User: The target is a maltose/galactoside acetyltransferase domain-containing protein from the Terrabacteria group.

Target sequence: MQIYKTFDTLRRYWRQMRLITIRDGWKKMAFMKRHHYFASVGENCYYQSNLLPAEPFLVSFHDNVAVSAGVRIVTHSALNTVFNHAEGSDRYLCRYGRVEIGSNVYIGADAIINYGVTVGDNCIIAAGAVVTKDVPSGSVVGGVPARIIGTYEESRRKLLAFSEPYLEKGLREPCTVEEMVSCENEYPDNGIQSKENPY

Starting minibinder: DDELYDRMRRYFQEVFGPRLRFASDGELRDLLDMFFAAMDYVEKNDIDDEDEVIAFLLDRFRSRNGTDPERALRALESLD

Structure prediction before any mutation:
Amino acid sequence: MQIYKTFDTLRRYWRQMRLITIRDGWKKMAFMKRHHYFASVGENCYYQSNLLPAEPFLVSFHDNVAVSAGVRIVTHSALNTVFNHAEGSDRYLCRYGRVEIGSNVYIGADAIINYGVTVGDNCIIAAGAVVTKDVPSGSVVGGVPARIIGTYEESRRKLLAFSEPYLEKGLREPCTVEEMVSCENEYPDNGIQSKENPY
Amino acid sequence: DDELYDRMRRYFQEVFGPRLRFASDGELRDLLDMFFAAMDYVEKNDIDDEDEVIAFLLDRFRSRNGTDPERALRALESLD
């Protein structure tokens, strides 16, 4: 019993230490996929966060999922400890929940995905969002708590419309520092984000 | 060397801090020493099997804490 706990504890700390030594999000996910950290990982997944879920074997990623820096995926709630201590009890149990992320999903920087959440296909989680409920396929969600604020398809069309004139001018990734600075000045004047785009 | 060690220590505390209950600086340093040794072991021997690395860590943990599993478990759990 105690040896298995020690082995699992050492594995958990090793996995976290290895994660933080890899800087590139493509390499991070490739490493974690090779070593079976998560329940499953599809093709073309990217994981930039240095935050490993407490129970990564409860987390599944389908194809083409991008997890930005600082994203926290929650796999359990220890609220039970508060009720147990308040009552001198052991009757309240820790809750665990699987997290499933569908295909073609972008999870913005510093978002929080709560335990038990399913994110459907073709979803965008805005930066800083706190997702406490399932996200229907095709949705863009944002805020605390997260609410539907748009659609994946509308976001796709907006980005394409923004991109096309620059592609015609020959701009391609990766951008130079000068190109990056130039793009900053153009966002405020870009009509793509006009009032005509309904949410 | 000591600079790298301190950077890793601070990062480890930042990532694990909410869940860590440090007993002493000595225990944290010993744990970090084992992980650095494991990283060196992996690099020098081109190890890809995670279970082999964890076995290496367990062997070093037992060597430091003797054969007392209860003491070893308490040391690790103090960091959880």

All structures and binding outcomes here are computed, not measured.

Is the p.Asp48Arg candidate going to bind the target worse?

Reply: No, about equally, by prediction. The binder's loop residue Asp48 forms a salt bridge with target Arg34, while arginine finds no lasting partner. That bridge seems dispensable. The starting design remains the parent, the design that new swaps build on.

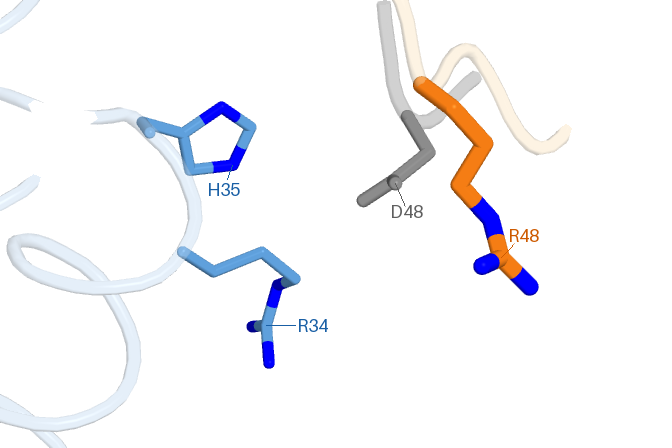
The p.Asp48Arg swap, with the old side chain gray, the new one orange, and target Arg34 and His35 blue. The close-ups each come from a single predicted structure, whose polar contacts are dashed; only those that persist from model to model count as bonds in the text.

User: Explain whether the candidate with p.Phe16Pro, p.Glu50Gln and p.Phe61Tyr gains or loses affinity compared with the parent.

Reply: It loses predicted affinity, and cannot be placed reliably on the target. In the parent, Phe16 rests against target Tyr13 and Gln16, Glu50 pairs with target Arg11 and Arg15, and Phe61 has no stable contact. Proline may distort helix 1 and glutamine lacks the charge, but their effects cannot be separated.

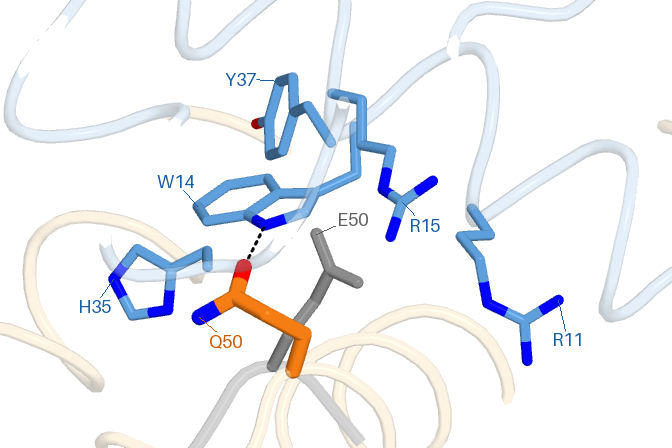
The p.Glu50Gln swap with target Arg11, Trp14 and Arg15.

User: Would p.Ala38Ser, p.Met39Tyr and p.Leu76Ile make the binder better?

Reply: Probably not; the prediction looks worse. On binder helix 2, Ser38 and Tyr39 hydrogen-bond to target Trp14, where alanine and methionine simply pack, while position 76 stays marginal. Binder Val42 loses Trp14, however, and Glu50 loses its bridge to target Arg11. The new bonds may not repay that disruption.

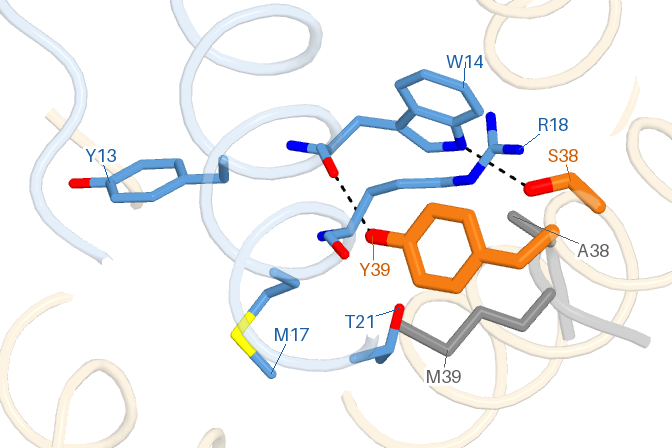
The p.Met39Tyr and p.Ala38Ser swaps with target Trp14, Met17 and Arg18.

User: Do p.Val15Asn, p.Arg62Ala and p.Asp80Gln leave binding intact?

Reply: Yes, predicted binding is essentially untouched, and the parent stays. Binder Val15 and Arg62 only graze the target, and their replacements do no more. The terminal Gln80 gives up a salt bridge to target Arg12, perhaps offset by binder Tyr11 gaining a hydrogen bond to target Gln16.

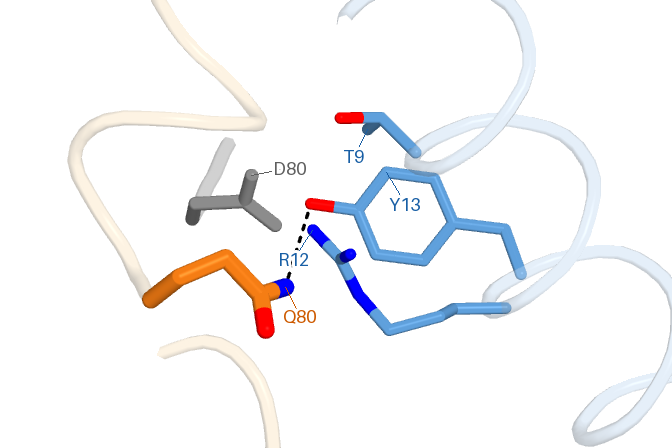
The p.Asp80Gln swap with target Thr9, Arg12 and Tyr13.

User: Is the candidate with p.Leu4Ala, p.Phe16Ile and p.Met39Leu going to bind worse?

Reply: No, it is predicted to bind better, and becomes the parent. On binder helix 1, Ala4 meets target Thr21, which leucine does not, and Ile16 keeps target Tyr13 but releases Gln16. Binder Leu39 lies against target Arg18 instead of Trp14 and Thr21. Binder Glu3 also gains a bridge to target Arg23, and Tyr11 reaches target Gln16 and Met17. Smaller side chains may let helix 1 settle closer, though no single swap can take the credit.

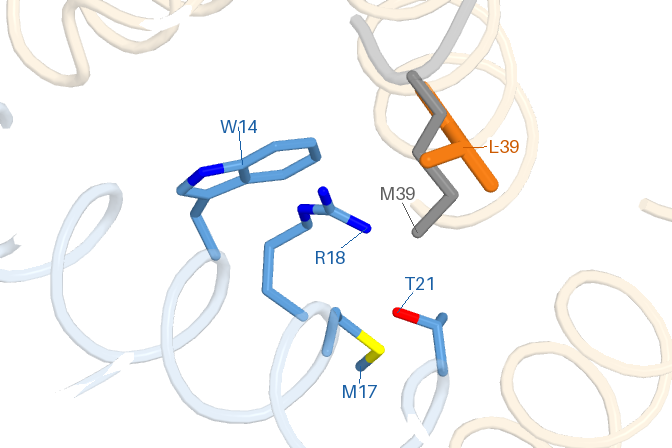
The p.Met39Leu swap with target Trp14, Met17, Arg18 and Thr21.

User: Explain whether p.Ala4Leu, p.Leu57Val and p.Leu73Tyr together gain or lose affinity against this parent.

Reply: They lose affinity in the model. On binder helix 4, Leu73 nestles against target Thr6, Thr9 and Leu10, whereas tyrosine only brushes target Ile3, and binder Leu76 loses its hold on target Tyr13. Binder Leu4 still meets target Thr21, and Val57 meets target Leu10. The bulky ring may displace helix 4, but it is not tested alone.

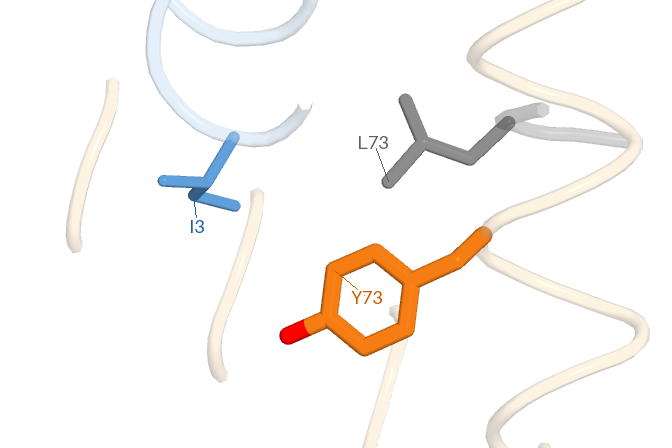
The p.Leu73Tyr swap with target Ile3, the old binder overlaid on the new pose.

User: Would p.Leu73Ile make the binder better?

Reply: Probably not; predicted binding looks unchanged, so leucine stays. Isoleucine only skims target Thr6 and Thr9 and leaves Leu10, suggesting that snug packing at binder position 73 is not essential.

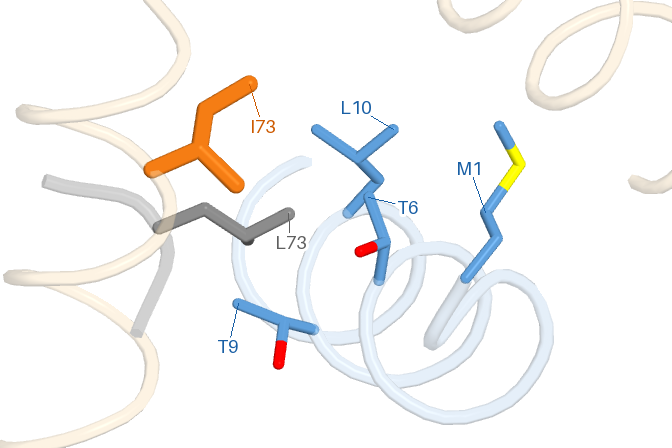
The p.Leu73Ile swap with target Thr6, Thr9 and Leu10.

User: Do p.Glu3Arg, p.Leu76Asn and p.Asp80Asn leave binding intact?

Reply: No, they impair predicted binding. The binder loses the bridges from Glu3 to target Arg23 and from Asp80 to target Arg12, along with Leu76's packing and backbone hydrogen bond to target Tyr13. None of the replacements finds a lasting partner, so both ends of the binder may loosen.

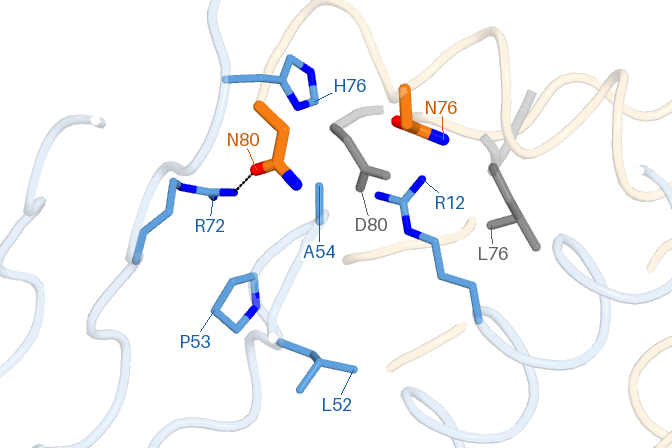
The p.Asp80Asn and p.Leu76Asn swaps with target Arg12, Leu52 and Arg72, the old binder overlaid on the new pose.

User: Is the candidate with p.Glu50Gln, p.Arg62Glu and p.Leu73Ile going to bind worse?

Reply: Yes, far worse by prediction, with no trustworthy bound arrangement. The isoleucine swap is tolerated alone, and binder Arg62 hardly reaches target Ile3. Suspicion therefore falls on neutralizing Glu50, which ties binder helix 3 to target Arg11 and Arg15, though the other swaps could contribute.

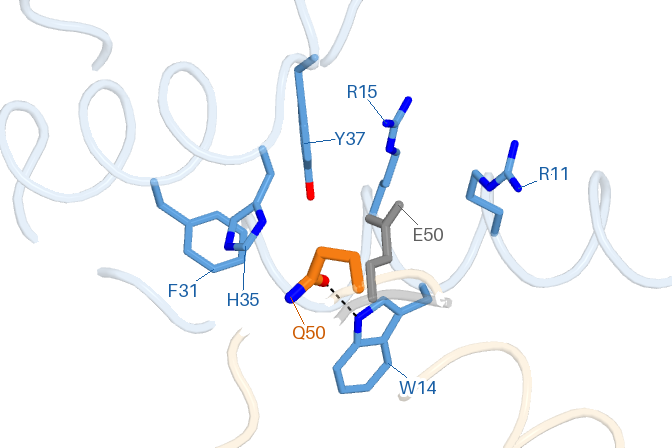
The p.Glu50Gln swap with target Arg11, Arg15 and His35.

User: Explain whether the candidate with p.Arg7Tyr, p.Phe35Ala and p.Glu50Ser gains or loses affinity.

Reply: It loses a great deal of predicted affinity, and its placement is uncertain. In the parent, Arg7 hydrogen-bonds to the target backbone at Ile20 and Thr21, Phe35 covers target Tyr13, Trp14 and Met17, and Glu50 holds the target arginines. Removing hydrogen bonding, hydrophobic bulk and charge together probably leaves too little to anchor it.

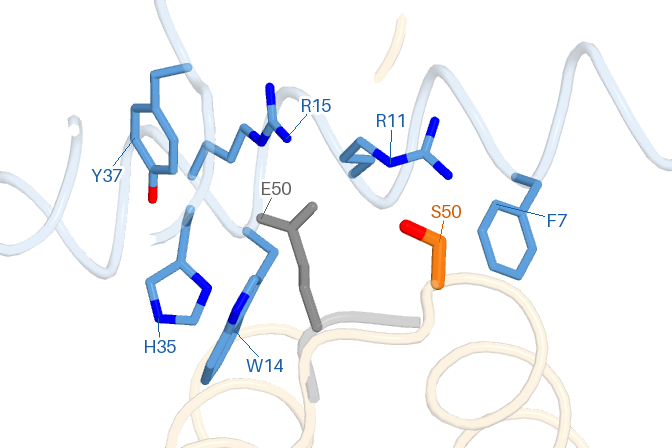
The p.Glu50Ser swap with target Arg11, Trp14 and Arg15, the candidate overlaid on the parent's pose.

User: Would p.Arg74Glu make the binder better?

Reply: Probably not; it looks unchanged in the model, and is not kept. Neither side chain at this helix 4 position engages the target, which may be why reversing the charge matters little.

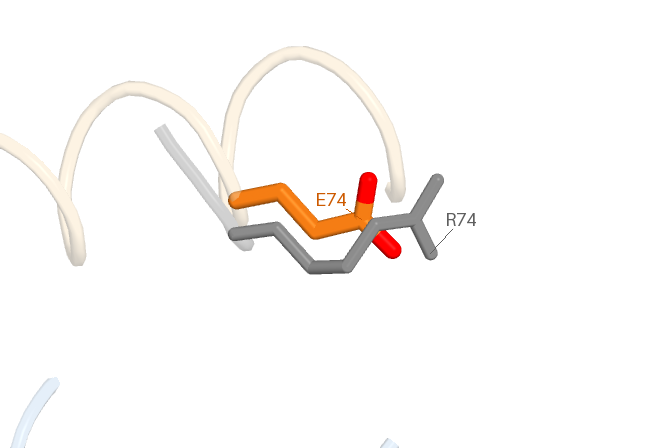
The p.Arg74Glu swap, with no target residue near enough to draw.

User: Do p.Glu3Leu, p.Phe35Tyr and p.Glu77Lys leave binding intact?

Reply: No, they are predicted to impair it. Binder Tyr35 adds hydrogen bonds to target Arg18 and Thr21 but leaves Tyr13. Binder Leu3 cannot bridge to target Arg23, and Lys77 loses glutamate's contacts with target Lys5 and Thr6. Taking acids away from this positively charged surface may outweigh the new bonds.

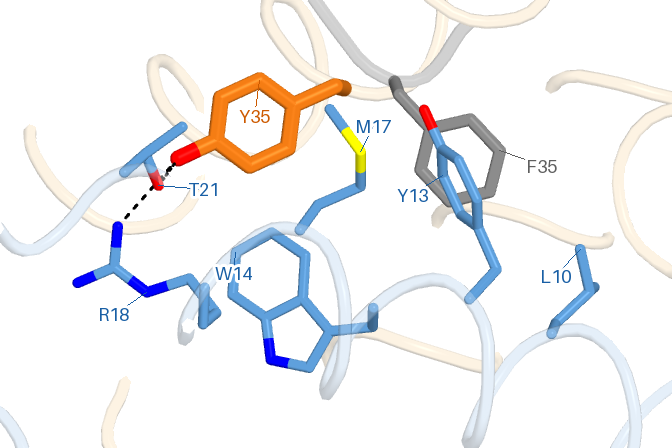
The p.Phe35Tyr swap with target Tyr13, Trp14, Met17, Arg18 and Thr21.

User: Is the candidate with p.Leu58Ala, p.Leu79Ala and p.Asp80Leu going to bind worse?

Reply: No, better, by prediction, and all three swaps enter the parent. Binder Leu80 trades the salt bridge with target Arg12 for packing against Arg12 and Tyr13. On binder helix 3, Ala58 meets target Phe7 rather than Leu10, while position 79 stays peripheral. Leucine plausibly suits the tyrosine ring and the arginine's hydrocarbon stem, but the gain belongs to the set.

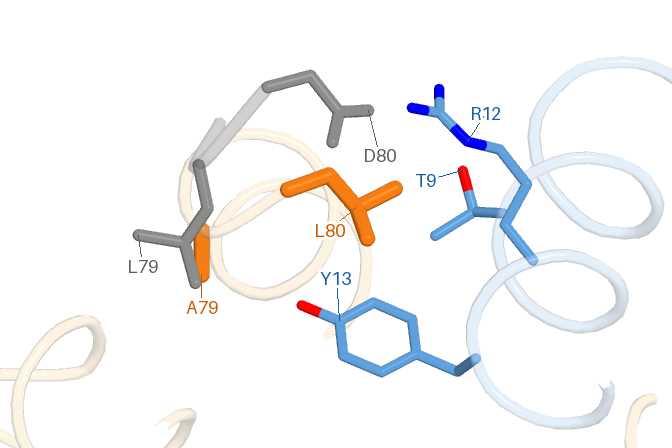
The p.Asp80Leu and p.Leu79Ala swaps with target Thr9, Arg12 and Tyr13, the old binder overlaid on the new pose.

User: Explain whether p.Val53Phe gains or loses affinity compared with this parent.

Reply: It loses predicted affinity heavily, and no convincing complex emerges. Val53, on binder helix 3, sits against target Trp14, where there is probably no room for a phenyl ring.

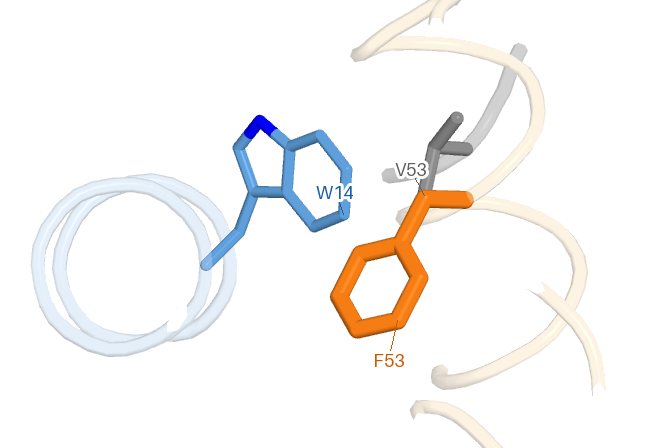
The p.Val53Phe swap with target Trp14.

User: Would p.Ile54Phe make the binder better?

Reply: Probably not; the prediction looks far worse. Binder Ile54 fits against target Phe7, Arg11 and Trp14, and phenylalanine loses Phe7. Binder Glu50 also loses its bridge to Arg11, and Leu76 its backbone bond to target Tyr13. Despite some new contacts elsewhere, the larger ring seems to push the interface out of register.

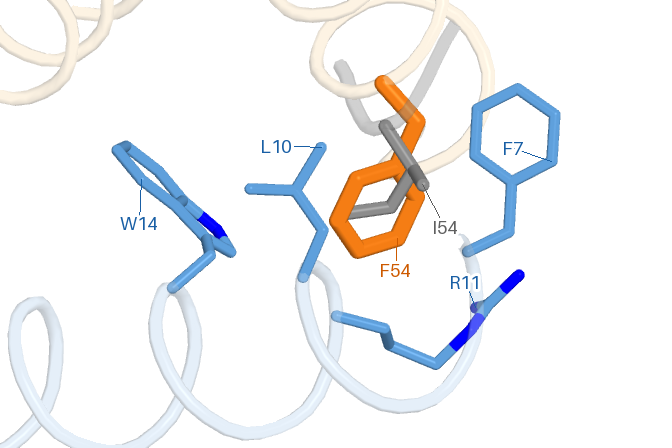
The p.Ile54Phe swap with target Phe7, Leu10, Arg11 and Trp14.

User: Do p.Tyr11Met, p.Ile16Phe and p.Phe35Val leave binding intact?

Reply: No, they severely impair predicted binding. Binder Met11 keeps target Ile20 but drops Gln16 and Met17, which binder Phe16 takes up at the expense of target Tyr13. Binder Val35 falls short of target Trp14, and the start of helix 1 loses contacts, including Glu3's bridge. The rings at binder positions 11 and 35 may fill space that smaller residues cannot, although neither swap is isolated.

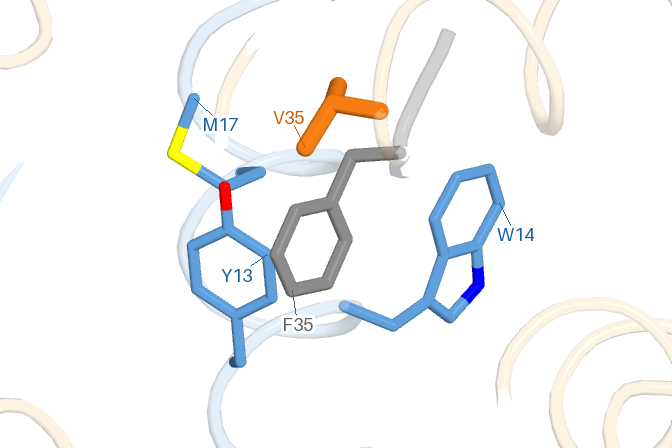
The p.Phe35Val swap with target Tyr13, Trp14 and Met17.

User: Is the p.Phe36Leu candidate going to bind worse?

Reply: No, it is expected to bind better, and becomes the parent. Neither residue at this helix 2 position makes lasting contact with the target, so direct contacts do not explain the gain. Binder Glu43 acquires a salt bridge to target Arg18, possibly through a small adjustment of the helix.

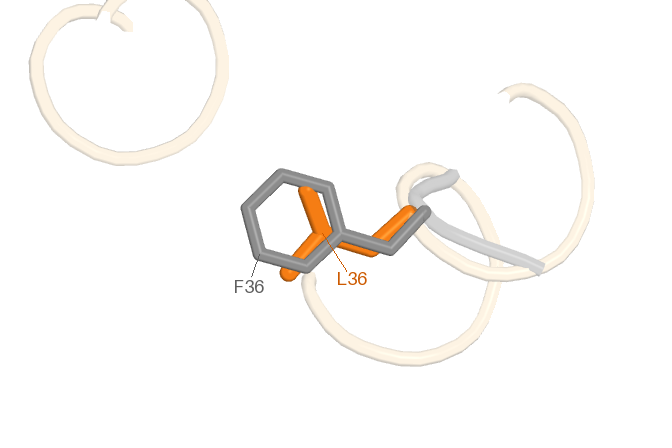
The p.Phe36Leu swap, with no target residue near enough to draw.

User: Which design is best overall, and what does this target want from a binder?

Reply: The latest parent is best, and is predicted to bind far better than the start. It carries p.Leu4Ala, p.Phe16Ile, p.Phe36Leu, p.Met39Leu, p.Leu58Ala, p.Leu79Ala and p.Asp80Leu.

Final sequence: DDEAYDRMRRYFQEVIGPRLRFASDGELRDLLDMFLAALDYVEKNDIDDEDEVIAFLADRFRSRNGTDPERALRALESAL

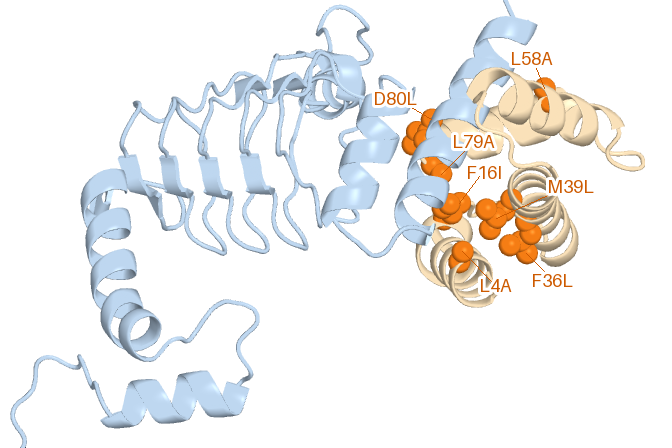
The final complex, with the target pale blue, the binder pale orange and side chains that differ from the start as orange spheres.

The predictions favor a closely fitted hydrophobic face around target Tyr13, Trp14 and Met17. On the binder, that means compact branched residues at Val53 and Ile54 and, judging from combined swaps, aromatic rings at Tyr11 and Phe35. Aliphatic side chains at binder positions 16, 39, 73, 76 and 80 extend that face, with alanine at 4 and 58, while Leu36 appears to help indirectly.

They also favor acids facing the target's basic residues, especially binder Glu50 opposite target Arg11 and Arg15, and probably binder Glu3, Glu43 and Glu77 opposite target Arg23, Arg18 and Lys5, respectively. The bridges from binder positions 48 and 80 appear expendable.

The predictions argue most clearly against phenylalanine at binder position 53 or 54. Less directly, they discourage neutralizing Glu50, shrinking Phe35, placing a bulky ring at 73, or adding hydrogen bonds at the cost of existing packing and salt bridges.